Designing an antibody Fv against KaiA

The target is the circadian clock oscillator protein KaiA from Cylindrospermopsis, possibly a single domain of it.

Target sequence: MTDGERQELLKKLKLDYGRILLNYFSVDQNLKTTIDQFISTLFCANIPVPQVIEIHMELIDEFSKQLKLEGRSDETLLDYRLTLIDVLANLCEVYRCSTSRIT

Starting heavy (HC) and light (LC) chains, each numbered sequentially: VH: EVQLVQSGAEVKKPGDSLKISCKGSGYTFTDYYIGWVRQKPGKGLEWMGIIDPYFSTARYSPSSLGQVSISVDKSISTAYLQWSSLKASDTAMYYCARTELKVSSSGSSRDRDYWGQGTLVTVSS VL: QSVLTQPPSVSAAPGQKVTISCSGSNSLIEDYDVSWYQQLPETAPKLLIYENNKRPSGIPDRFSGSKSGTSATLGITGLQTGDEADYYCGTFFLFIQRTVFGTGTKVTVL

Predicted starting complex, target first:
Amino acid sequence: MTDGERQELLKKLKLDYGRILLNYFSVDQNLKTTIDQFISTLFCANIPVPQVIEIHMELIDEFSKQLKLEGRSDETLLDYRLTLIDVLANLCEVYRCSTSRIT
Amino acid sequence: EVQLVQSGAEVKKPGDSLKISCKGSGYTFTDYYIGWVRQKPGKGLEWMGIIDPYFSTARYSPSSLGQVSISVDKSISTAYLQWSSLKASDTAMYYCARTELKVSSSGSSRDRDYWGQGTLVTVSS
Amino acid sequence: QSVLTQPPSVSAAPGQKVTISCSGSNSLIEDYDVSWYQQLPETAPKLLIYENNKRPSGIPDRFSGSKSGTSATLGITGLQTGDEADYYCGTFFLFIQRTVFGTGTKVTVL
């Protein structure tokens, strides 16, 4: 994968994760499908797991800045750690299943 | 070929209900936000709210919250703006516009690249 | 509260240049991309400039955008009678899903 291809993939990952964050606490069946597609992209592109945390922190920081522009508190943004936990747990399960097949 | 086609002009009385529509074509409807913008006579553009048509999740401006409802029917690629009880102050031109779901390096998305033709709503006694 | 301020009107003769400023409080202009919209008489707004200085397909290069500090600027060179319209700046904040429009500027061709 070229550096240019990697940068485009990172932009797509940030867009996809941002949309998951924005809708995480909504009551919608499409969320699970969206998360599963995001996990598949991470796994198939062999994205380093620490980079998922970096994407989360970058987007939460921007969300906080935007809330502050409206004079709103960012205290509830800590709840989005559940989104990160959900993604990481599902990614670990995909790796667990993949390791079992290899062995 | 991208088009947003809105329902026709409406003449209503205070207290009437109303639902106006915005039909998208020439693109994948669920890939773009749909926003509603109000323009009162002789005034500028005012954002009312926005909806993610894939998740059906709407957000409203403070002045629109509790006053209108934004919804979609994605099976017919159509967004709606709805009042349960119109007021004379709701007299305005109403536009729908789509917004690209792209996060730039600055944390902004590109805004409103295609607009509907507008729906004039007149509320008078 | 977030406000984008524009001059109410500007005017110039055909062939001349006009500029329209868009000023924001706080970091609105400095940290975020600015769009510009043209609204011809009796028509819907049309995207004119996005990402501060980029033109959509079909927008002539007579229209330009720039940003410096807390101010964004739309420039129109070679002014034509067909450019007589209202012009709005705007920003969109993805995470709070809010659009802020400028107060609007009427361009008159003398």
């Amino acid at each position: 994968m070229t550096d240019g291809e990697r940068q485009e993939l990172l932009k797509k990952l940030k867009l996809d994760y941002g949309r998951i964050l924005l809708n995480y606490f909504s009551v919608d069946q499409n969320l699970k499908t969206t998360i599963d597609q995001f996990i598949s992209t991470l796994f198939c592109a062999n994205i380093p797991v620490p980079q998922v945390i970096e994407i989360h922190m970058e987007l939460i920081d921007e969300f906080s800045k935007q809330l502050k522009l409206e004079g709103r508190s960012d205290e509830t943004l800590l709840d989005y750690r559940l989104t990160l936990i959900d993604v990481l747990a599902n990614l670990c399960e995909v790796y667990r299943c993949s390791t079992s097949r290899i062995t | 070929e991208v088009q947003l086609v809105q329902s026709g002009a409406e003449v209503k009385k205070p207290g009437d209900s109303l639902k106006i529509s915005c039909k998208g074509s020439g693109y994948t409807f669920t890939d773009y936000y749909i926003g509603w913008v109000r323009q009162k006579p002789g005034k500028g553009l005012e954002w009312m709210g926005i909806i993610d048509p894939y998740f059906s999740t709407a957000r409203y401006s403070p002045s629109s919250l509790g006053q209108v409802s934004i919804s979609v029917d994605k099976s017919i690629s159509t967004a709606y703006l709805q009042w349960s009880s119109l007021k004379a102050s709701d007299t305005a031109m109403y536009y729908c516009a789509r917004t690209e779901l792209k996060v730039s390096s600055s944390g902004s998305s590109r805004d409103r690249d295609y607009w509907g033709q507008g729906t004039l709503v007149t509320v008078s006694s | 509260q977030s406000v984008l301020t524009q001059p109410p009107s500007v005017s110039a003769a055909p062939g001349q240049k006009v500029t329209i400023s868009c000023s924001g409080s706080n970091s609105l202009i400095e940290d975020y991309d600015v769009s510009w919209y043209q609204q011809l008489p009796e028509t819907a707004p049309k995207l004119l400039i996005y990402e501060n200085n980029k033109r959509p397909s079909g927008i002539p290069d007579r229209f330009s955008g720039s940003k410096s500090g807390t101010s964004a600027t739309l420039g129109i060179t070679g002014l034509q009678t067909g450019d007589e319209a209202d012009y709005y700046c705007g920003t969109f904040f993805l995470f709070i899903q809010r659009t802020v429009f400028g107060t609007g500027t009427k361009v008159t061709v003398l």

All structures and mutation effects here come from computer prediction, not measurement.

1. Problem: What happens with glutamine in place of HC Asp52 and leucine in place of HC Phe55, both in CDR-H2?

Solution: The pair is predicted to be very harmful. Originally, Asp52 forms a salt bridge with KaiA Arg19, and Phe55 lies against KaiA Arg19, Asn23, Asp28, Asn30, Leu31 and Thr34. The mutant cannot be placed reliably, perhaps because both charge and ring are gone.

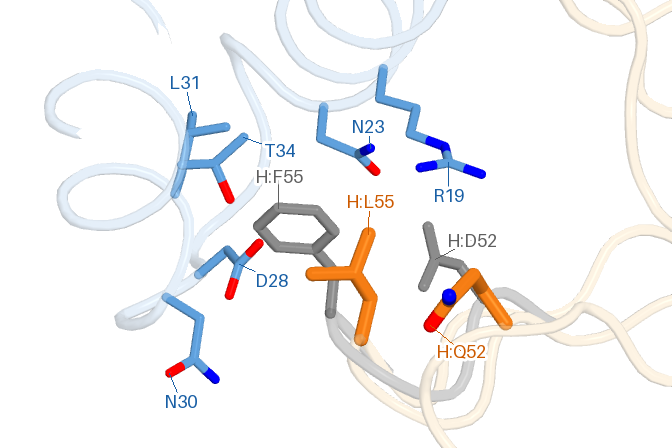
HC Gln52 and Leu55 near KaiA Arg19, Asn23 and Leu31, with old side chains gray, new ones orange and target residues blue. Dashes in these pictures mark polar contacts in a single prediction; some don't hold up in repeat predictions, and the text doesn't count them.

2. Problem: How does the starting design fare with tyrosine in place of HC Asp52 and HC Gly107, and asparagine in place of HC Tyr54?

Solution: It comes out behind in the prediction. Tyr52 trades the salt bridge to KaiA Arg19 for a hydrogen bond and packing, while Asn54 loses packing on KaiA Asn30. Tyr107 reaches KaiA Glu58, Leu59 and Glu62, apparently without compensating.

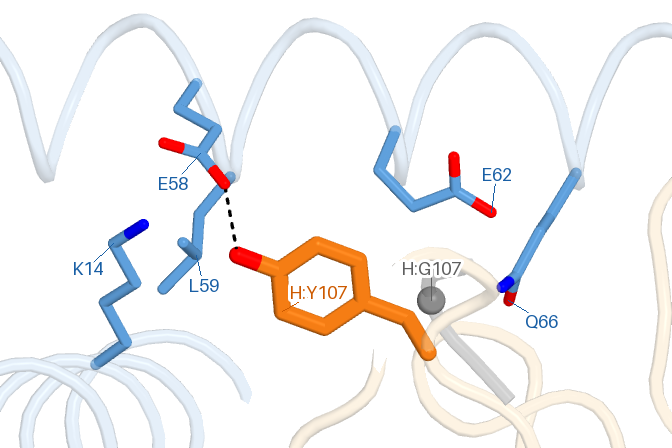
HC Tyr107 with KaiA Glu58, Leu59 and Glu62.

3. Problem: What follows from threonine in place of HC Leu101 and glycine in place of LC Phe95?

Solution: The pair is predicted to be harmless, but brings no gain and is not kept. Thr101 leaves KaiA Arg19, and Gly95 gives up the ring's packing around KaiA Leu59 and Phe63. The binder shifts, and new contacts with KaiA Leu22 and Glu70 may offset the losses.

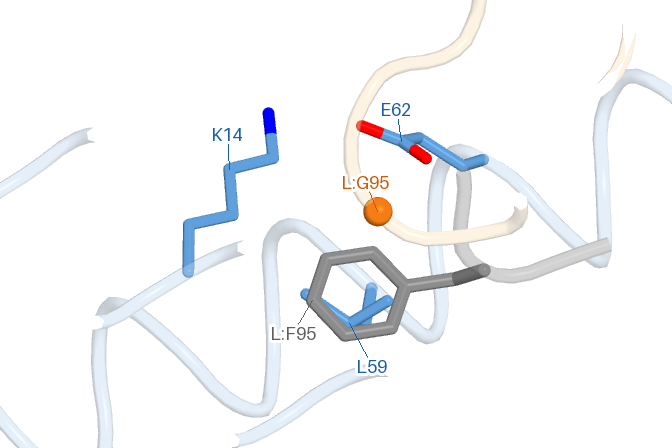
LC Gly95 near KaiA Leu59 and Glu62, with the old binder laid onto the new pose.

4. Problem: What about tyrosine in place of HC Phe55 and tryptophan in place of LC Phe93?

Solution: These are expected to reduce affinity sharply. Trp93 retains packing on KaiA Gln66 and Leu69. Tyr55 hydrogen-bonds to KaiA Thr34 but loses KaiA Asp28 and Leu31 as the binder shifts, so its hydroxyl may fit poorly.

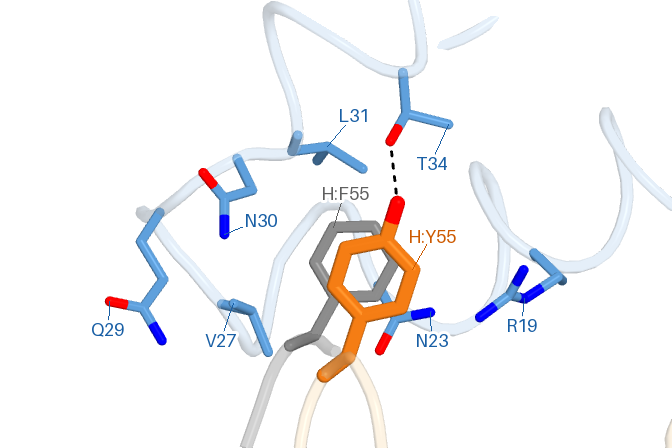
HC Tyr55 with KaiA Arg19, Asn30 and Thr34.

5. Problem: What is the effect of serine in place of both HC Asp52 and HC Gly107?

Solution: The mutant comes out far behind in the prediction, with no dependable pose. Gly107 only grazes KaiA Glu62, so losing Asp52's charge pairing with KaiA Arg19 seems the likelier cause.

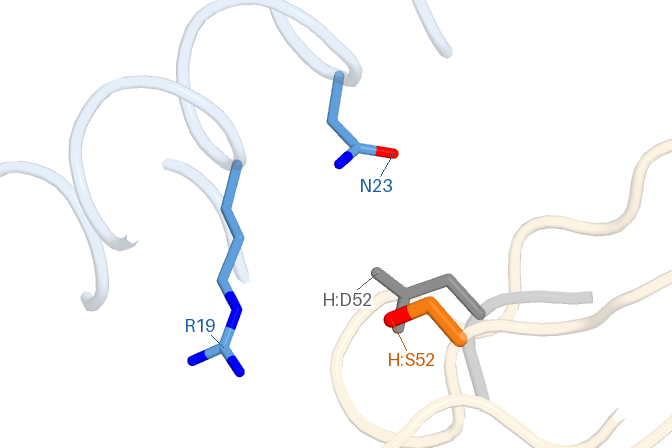
HC Ser52 with KaiA Arg19 and Asn23.

6. Problem: How do glutamate in place of HC Tyr54, leucine in place of HC Phe55 and histidine in place of LC Arg98 perform?

Solution: They are predicted to be very harmful. Glu54 moves from KaiA Asn30 to Arg19, and Leu55 covers less than the ring, missing KaiA Asp28, Asn30 and Thr34. His98 holds KaiA Glu70 by a hydrogen bond and packing instead of a salt bridge.

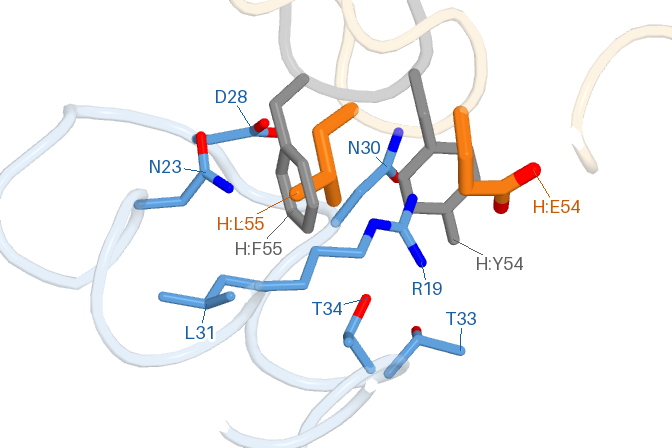
HC Glu54 and Leu55 with KaiA Arg19, Asn23 and Leu31.

7. Problem: What do arginine in place of LC Ile96 and valine in place of LC Gln97 do in CDR-L3?

Solution: They are expected to reduce affinity. Ile96 nestles against KaiA Gln66, Leu67 and Glu70, whereas Arg96 lies on KaiA Leu15, probably leaving that patch uncovered. Position 97 only brushes KaiA Leu22 either way.

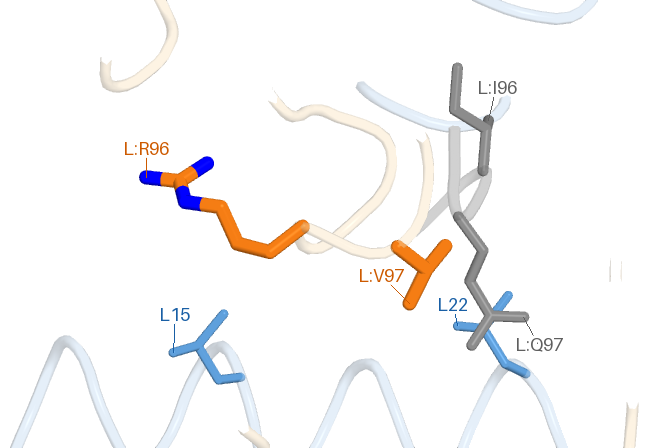
LC Arg96 and Val97 with KaiA Leu15 and Leu22, with the old binder laid onto the new pose.

8. Problem: What results from isoleucine in place of LC Leu28, tyrosine in place of LC Phe95 and lysine in place of LC Arg98?

Solution: The set is predicted to be helpful, giving the best design so far. Tyr95 loses KaiA Leu22 but still covers KaiA Leu59, Glu62, Phe63 and Gln66. Lys98 adds packing to the salt bridge with KaiA Glu70, while position 28 makes no lasting contact. New hydrogen bonds from LC Ser2 to KaiA Glu70 and from LC Asn26 to KaiA Leu69's backbone may contribute.

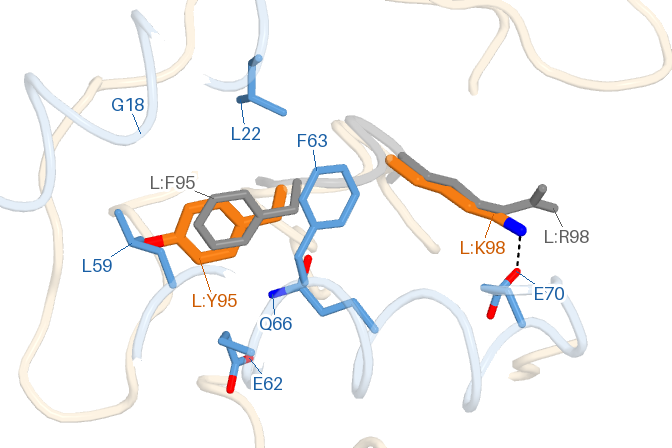
LC Tyr95 and Lys98 with KaiA Leu59, Phe63 and Glu70.

9. Problem: How does this design respond to tyrosine in place of HC Leu101, valine in place of LC Asn26 and threonine in place of LC Tyr95?

Solution: The mutant comes out far behind in the prediction. The binder shifts, Val26 lets go of KaiA Leu69, and Tyr101 finds no steady partner. Thr95 keeps KaiA Leu59 and hydrogen-bonds to Glu62, but loses Phe63 and Gln66. Since glycine was tolerated there, ring loss alone may not explain this.

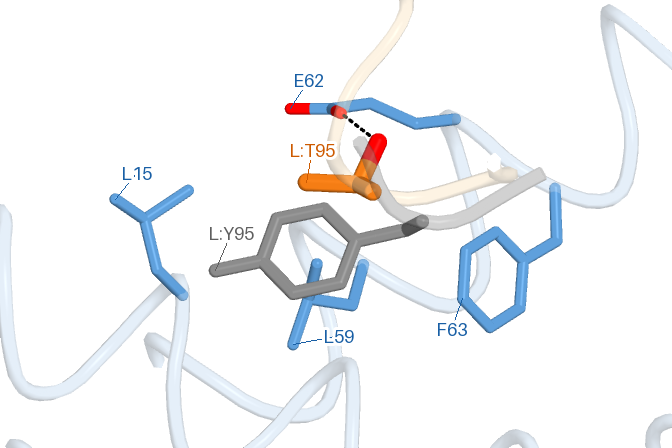
LC Thr95 with KaiA Leu59 and Glu62, with the old binder laid onto the new pose.

10. Problem: What happens with lysine in place of HC Phe55 and methionine in place of HC Leu101?

Solution: Affinity is expected to fall steeply. Lys55 abandons the ring's site for KaiA Leu22 and Ser26, while Met101 makes only glancing contact. The binder shifts, breaking HC Asp52's salt bridge and bringing HC Arg59 near the like-charged KaiA Arg72.

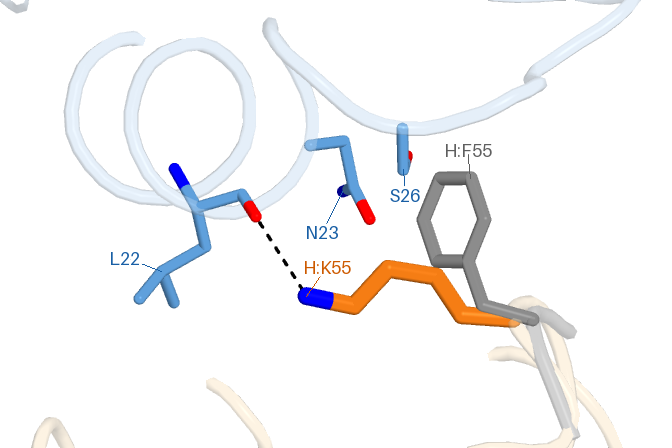
HC Lys55 with KaiA Leu22 and Ser26, with the old binder laid onto the new pose.

11. Problem: What about glutamine in place of HC Asp52 and lysine in place of LC Tyr32?

Solution: The pair is predicted to be very harmful, and no reliable pose emerges. Neutral glutamine cannot form the salt bridge to KaiA Arg19. Also gone is Tyr32, which hydrogen-bonds to KaiA Glu62 and rests on KaiA Gln66 and Leu69.

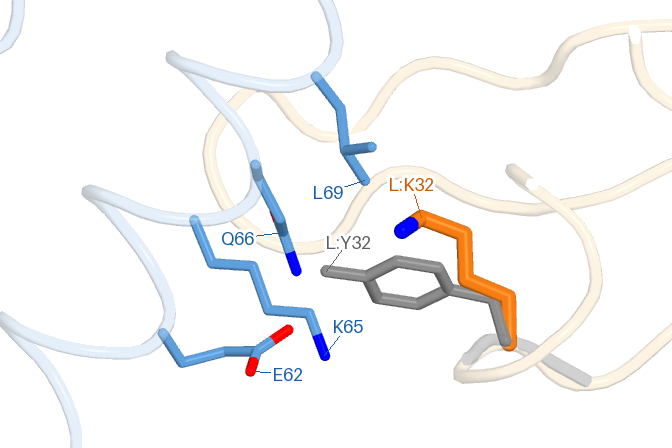
LC Lys32 near KaiA Glu62, Gln66 and Leu69, with the mutant laid onto the earlier pose.

12. Problem: What follows from aspartate in place of HC Phe55 and glutamine in place of HC Val103?

Solution: The mutant lands far behind in the prediction, its placement uncertain. Polar side chains replace nonpolar ones that pack on KaiA Leu31 and Leu15, respectively, and Asp55 might also repel KaiA Asp28.

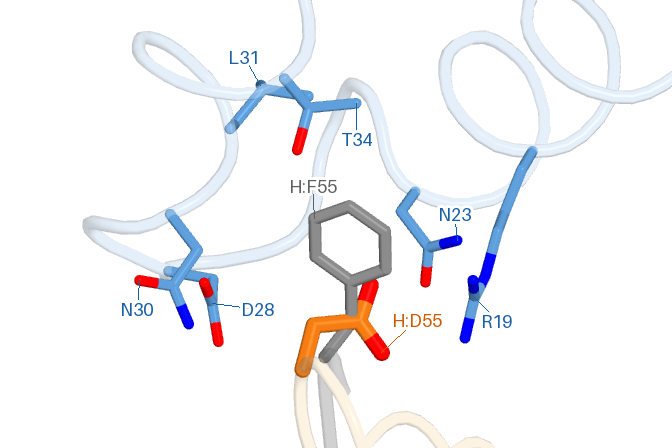
HC Asp55 near KaiA Asp28 and Leu31, with the mutant laid onto the earlier pose.

13. Problem: How do glutamate in place of HC Thr30, methionine in place of HC Leu101 and threonine in place of LC Phe93 fare?

Solution: They are expected to reduce affinity greatly. Met101 packs on KaiA Arg19, but position 30 loses its backbone hydrogen bond there. Thr93 seems too small to cover KaiA Gln66, Leu69 and Glu70, and the hydrogen bonds from LC Ser2 and Asn26 vanish.

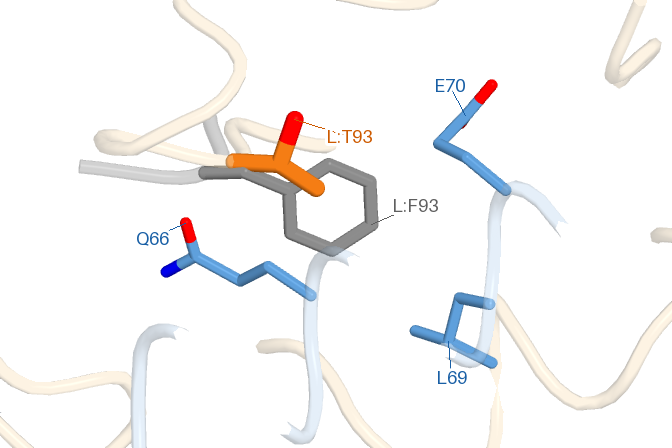
LC Thr93 with KaiA Gln66, Leu69 and Glu70.

14. Problem: What comes of leucine in place of HC Tyr54 and HC Lys102, with glutamine in place of HC Leu101?

Solution: This mutant comes out ahead in the prediction and becomes the best design so far. Leu54 keeps KaiA Asn30, and both leucines newly pack on KaiA Arg19, whose long aliphatic stem plausibly suits them. Gln101 just skims KaiA Leu15, and HC Asp52 gains a hydrogen bond to KaiA Asn23.

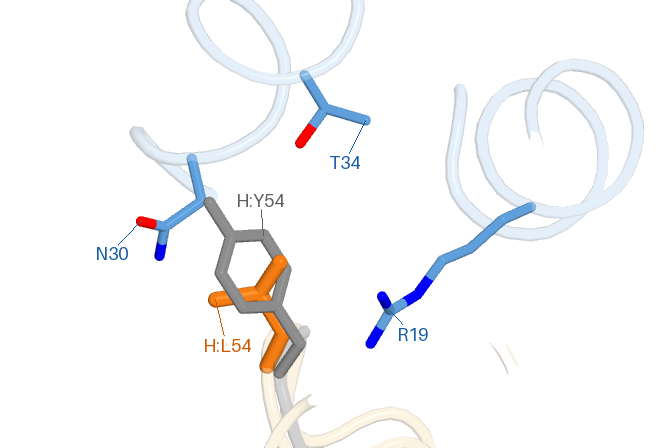
HC Leu54 with KaiA Arg19 and Asn30.

15. Problem: What do threonine in place of HC Asp52, tyrosine in place of LC Leu94 and alanine in place of LC Ile96 do?

Solution: They are predicted to be very harmful, leaving no trustworthy pose. Threonine lacks the charge for KaiA Arg19, and alanine is probably too short to reach across KaiA Phe63, Leu67 and Glu70. Leu94 has little contact to lose.

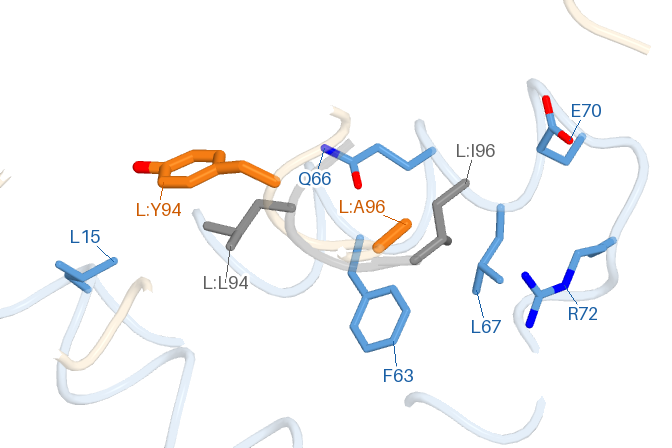
LC Tyr94 and Ala96 near KaiA Phe63 and Leu67, with the mutant laid onto the earlier pose.

16. Problem: What is the effect of tyrosine in place of HC Ser104 and tryptophan in place of LC Asp31?

Solution: The pair is expected to enhance affinity and is carried forward. Ser104 rests only on KaiA Lys12, whereas Tyr104 spans KaiA Glu8, Lys11 and Lys12 and hydrogen-bonds to Glu8. Trp31 gives up a salt bridge to KaiA Lys65 but packs on it and on Leu69. Both rings likely benefit from lying along lysine stems.

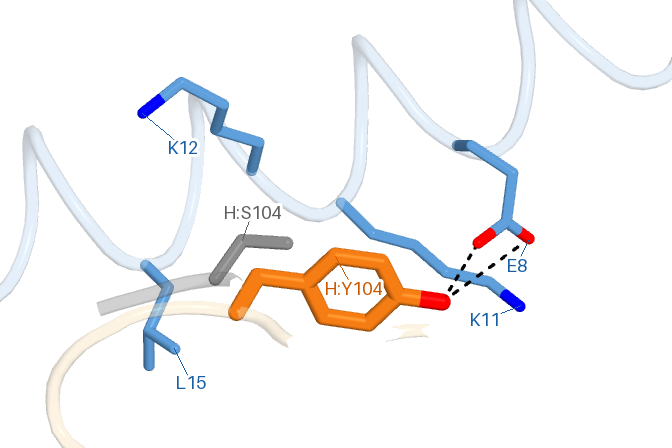
HC Tyr104 with KaiA Glu8, Lys11 and Lys12.

17. Problem: What about valine in place of HC Thr57 and LC Ile96, with tyrosine in place of LC Phe93?

Solution: The mutant comes out behind in the prediction. Val57 packs on KaiA Asn23 but cannot hydrogen-bond to it. The shorter Val96 keeps only its backbone bond to KaiA Gln66, while Tyr93 preserves the old ring's contacts.

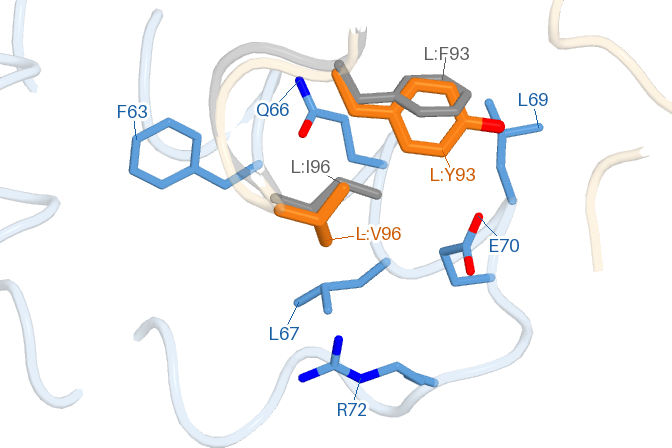
LC Tyr93 and Val96 with KaiA Gln66, Leu67 and Glu70.

18. Problem: What happens with isoleucine in place of HC Asp52 and arginine in place of LC Tyr95?

Solution: Affinity is expected to drop sharply, and the pose is unresolved. Isoleucine offers nothing polar to KaiA Arg19 or Asn23, and arginine's charge may sit poorly beside KaiA Leu59 and Phe63.

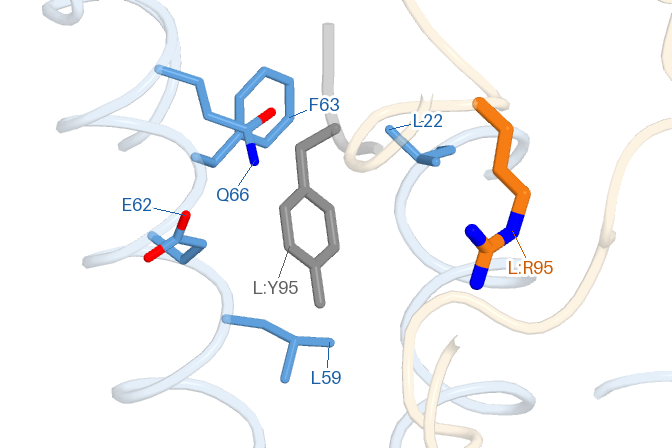
LC Arg95 near KaiA Leu59 and Phe63, with the mutant laid onto the earlier pose.

The best design overall is mutant 16, which also carries the mutations of mutants 8 and 14 and comes out far ahead of the start in the prediction.

Final sequence: VH: EVQLVQSGAEVKKPGDSLKISCKGSGYTFTDYYIGWVRQKPGKGLEWMGIIDPLFSTARYSPSSLGQVSISVDKSISTAYLQWSSLKASDTAMYYCARTEQLVYSSGSSRDRDYWGQGTLVTVSS VL: QSVLTQPPSVSAAPGQKVTISCSGSNSIIEWYDVSWYQQLPETAPKLLIYENNKRPSGIPDRFSGSKSGTSATLGITGLQTGDEADYYCGTFFLYIQKTVFGTGTKVTVL

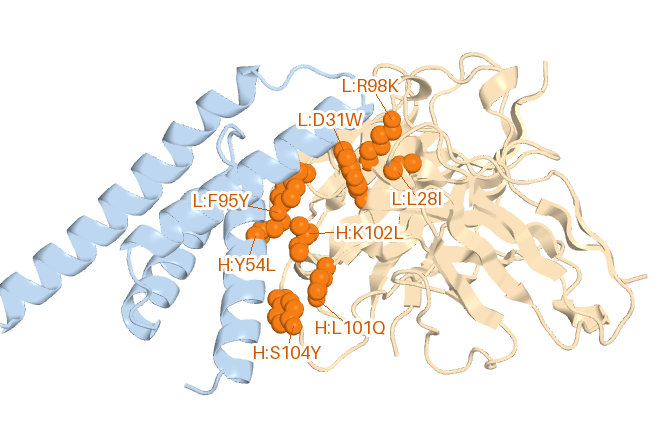
The final complex, with KaiA pale blue, the binder pale orange and mutated side chains as orange spheres.

What does KaiA want from a binder? Mutations came in groups, so individual roles are inferred. Around KaiA Arg19 and Asn23, the predictions favor aspartate at HC 52, phenylalanine at HC 55, threonine at HC 57 and leucines at HC 54 and 102. Along KaiA's helix from Leu59 to Glu70, they favor aromatic rings at LC 31, 32, 93 and 95, isoleucine at LC 96 and a positive charge at LC 98. Tyrosine at HC 104 extends the interface to KaiA Glu8, Lys11 and Lys12. The predictions argue against replacing HC Asp52 or Phe55, even conservatively, and against shortening or charging LC Ile96.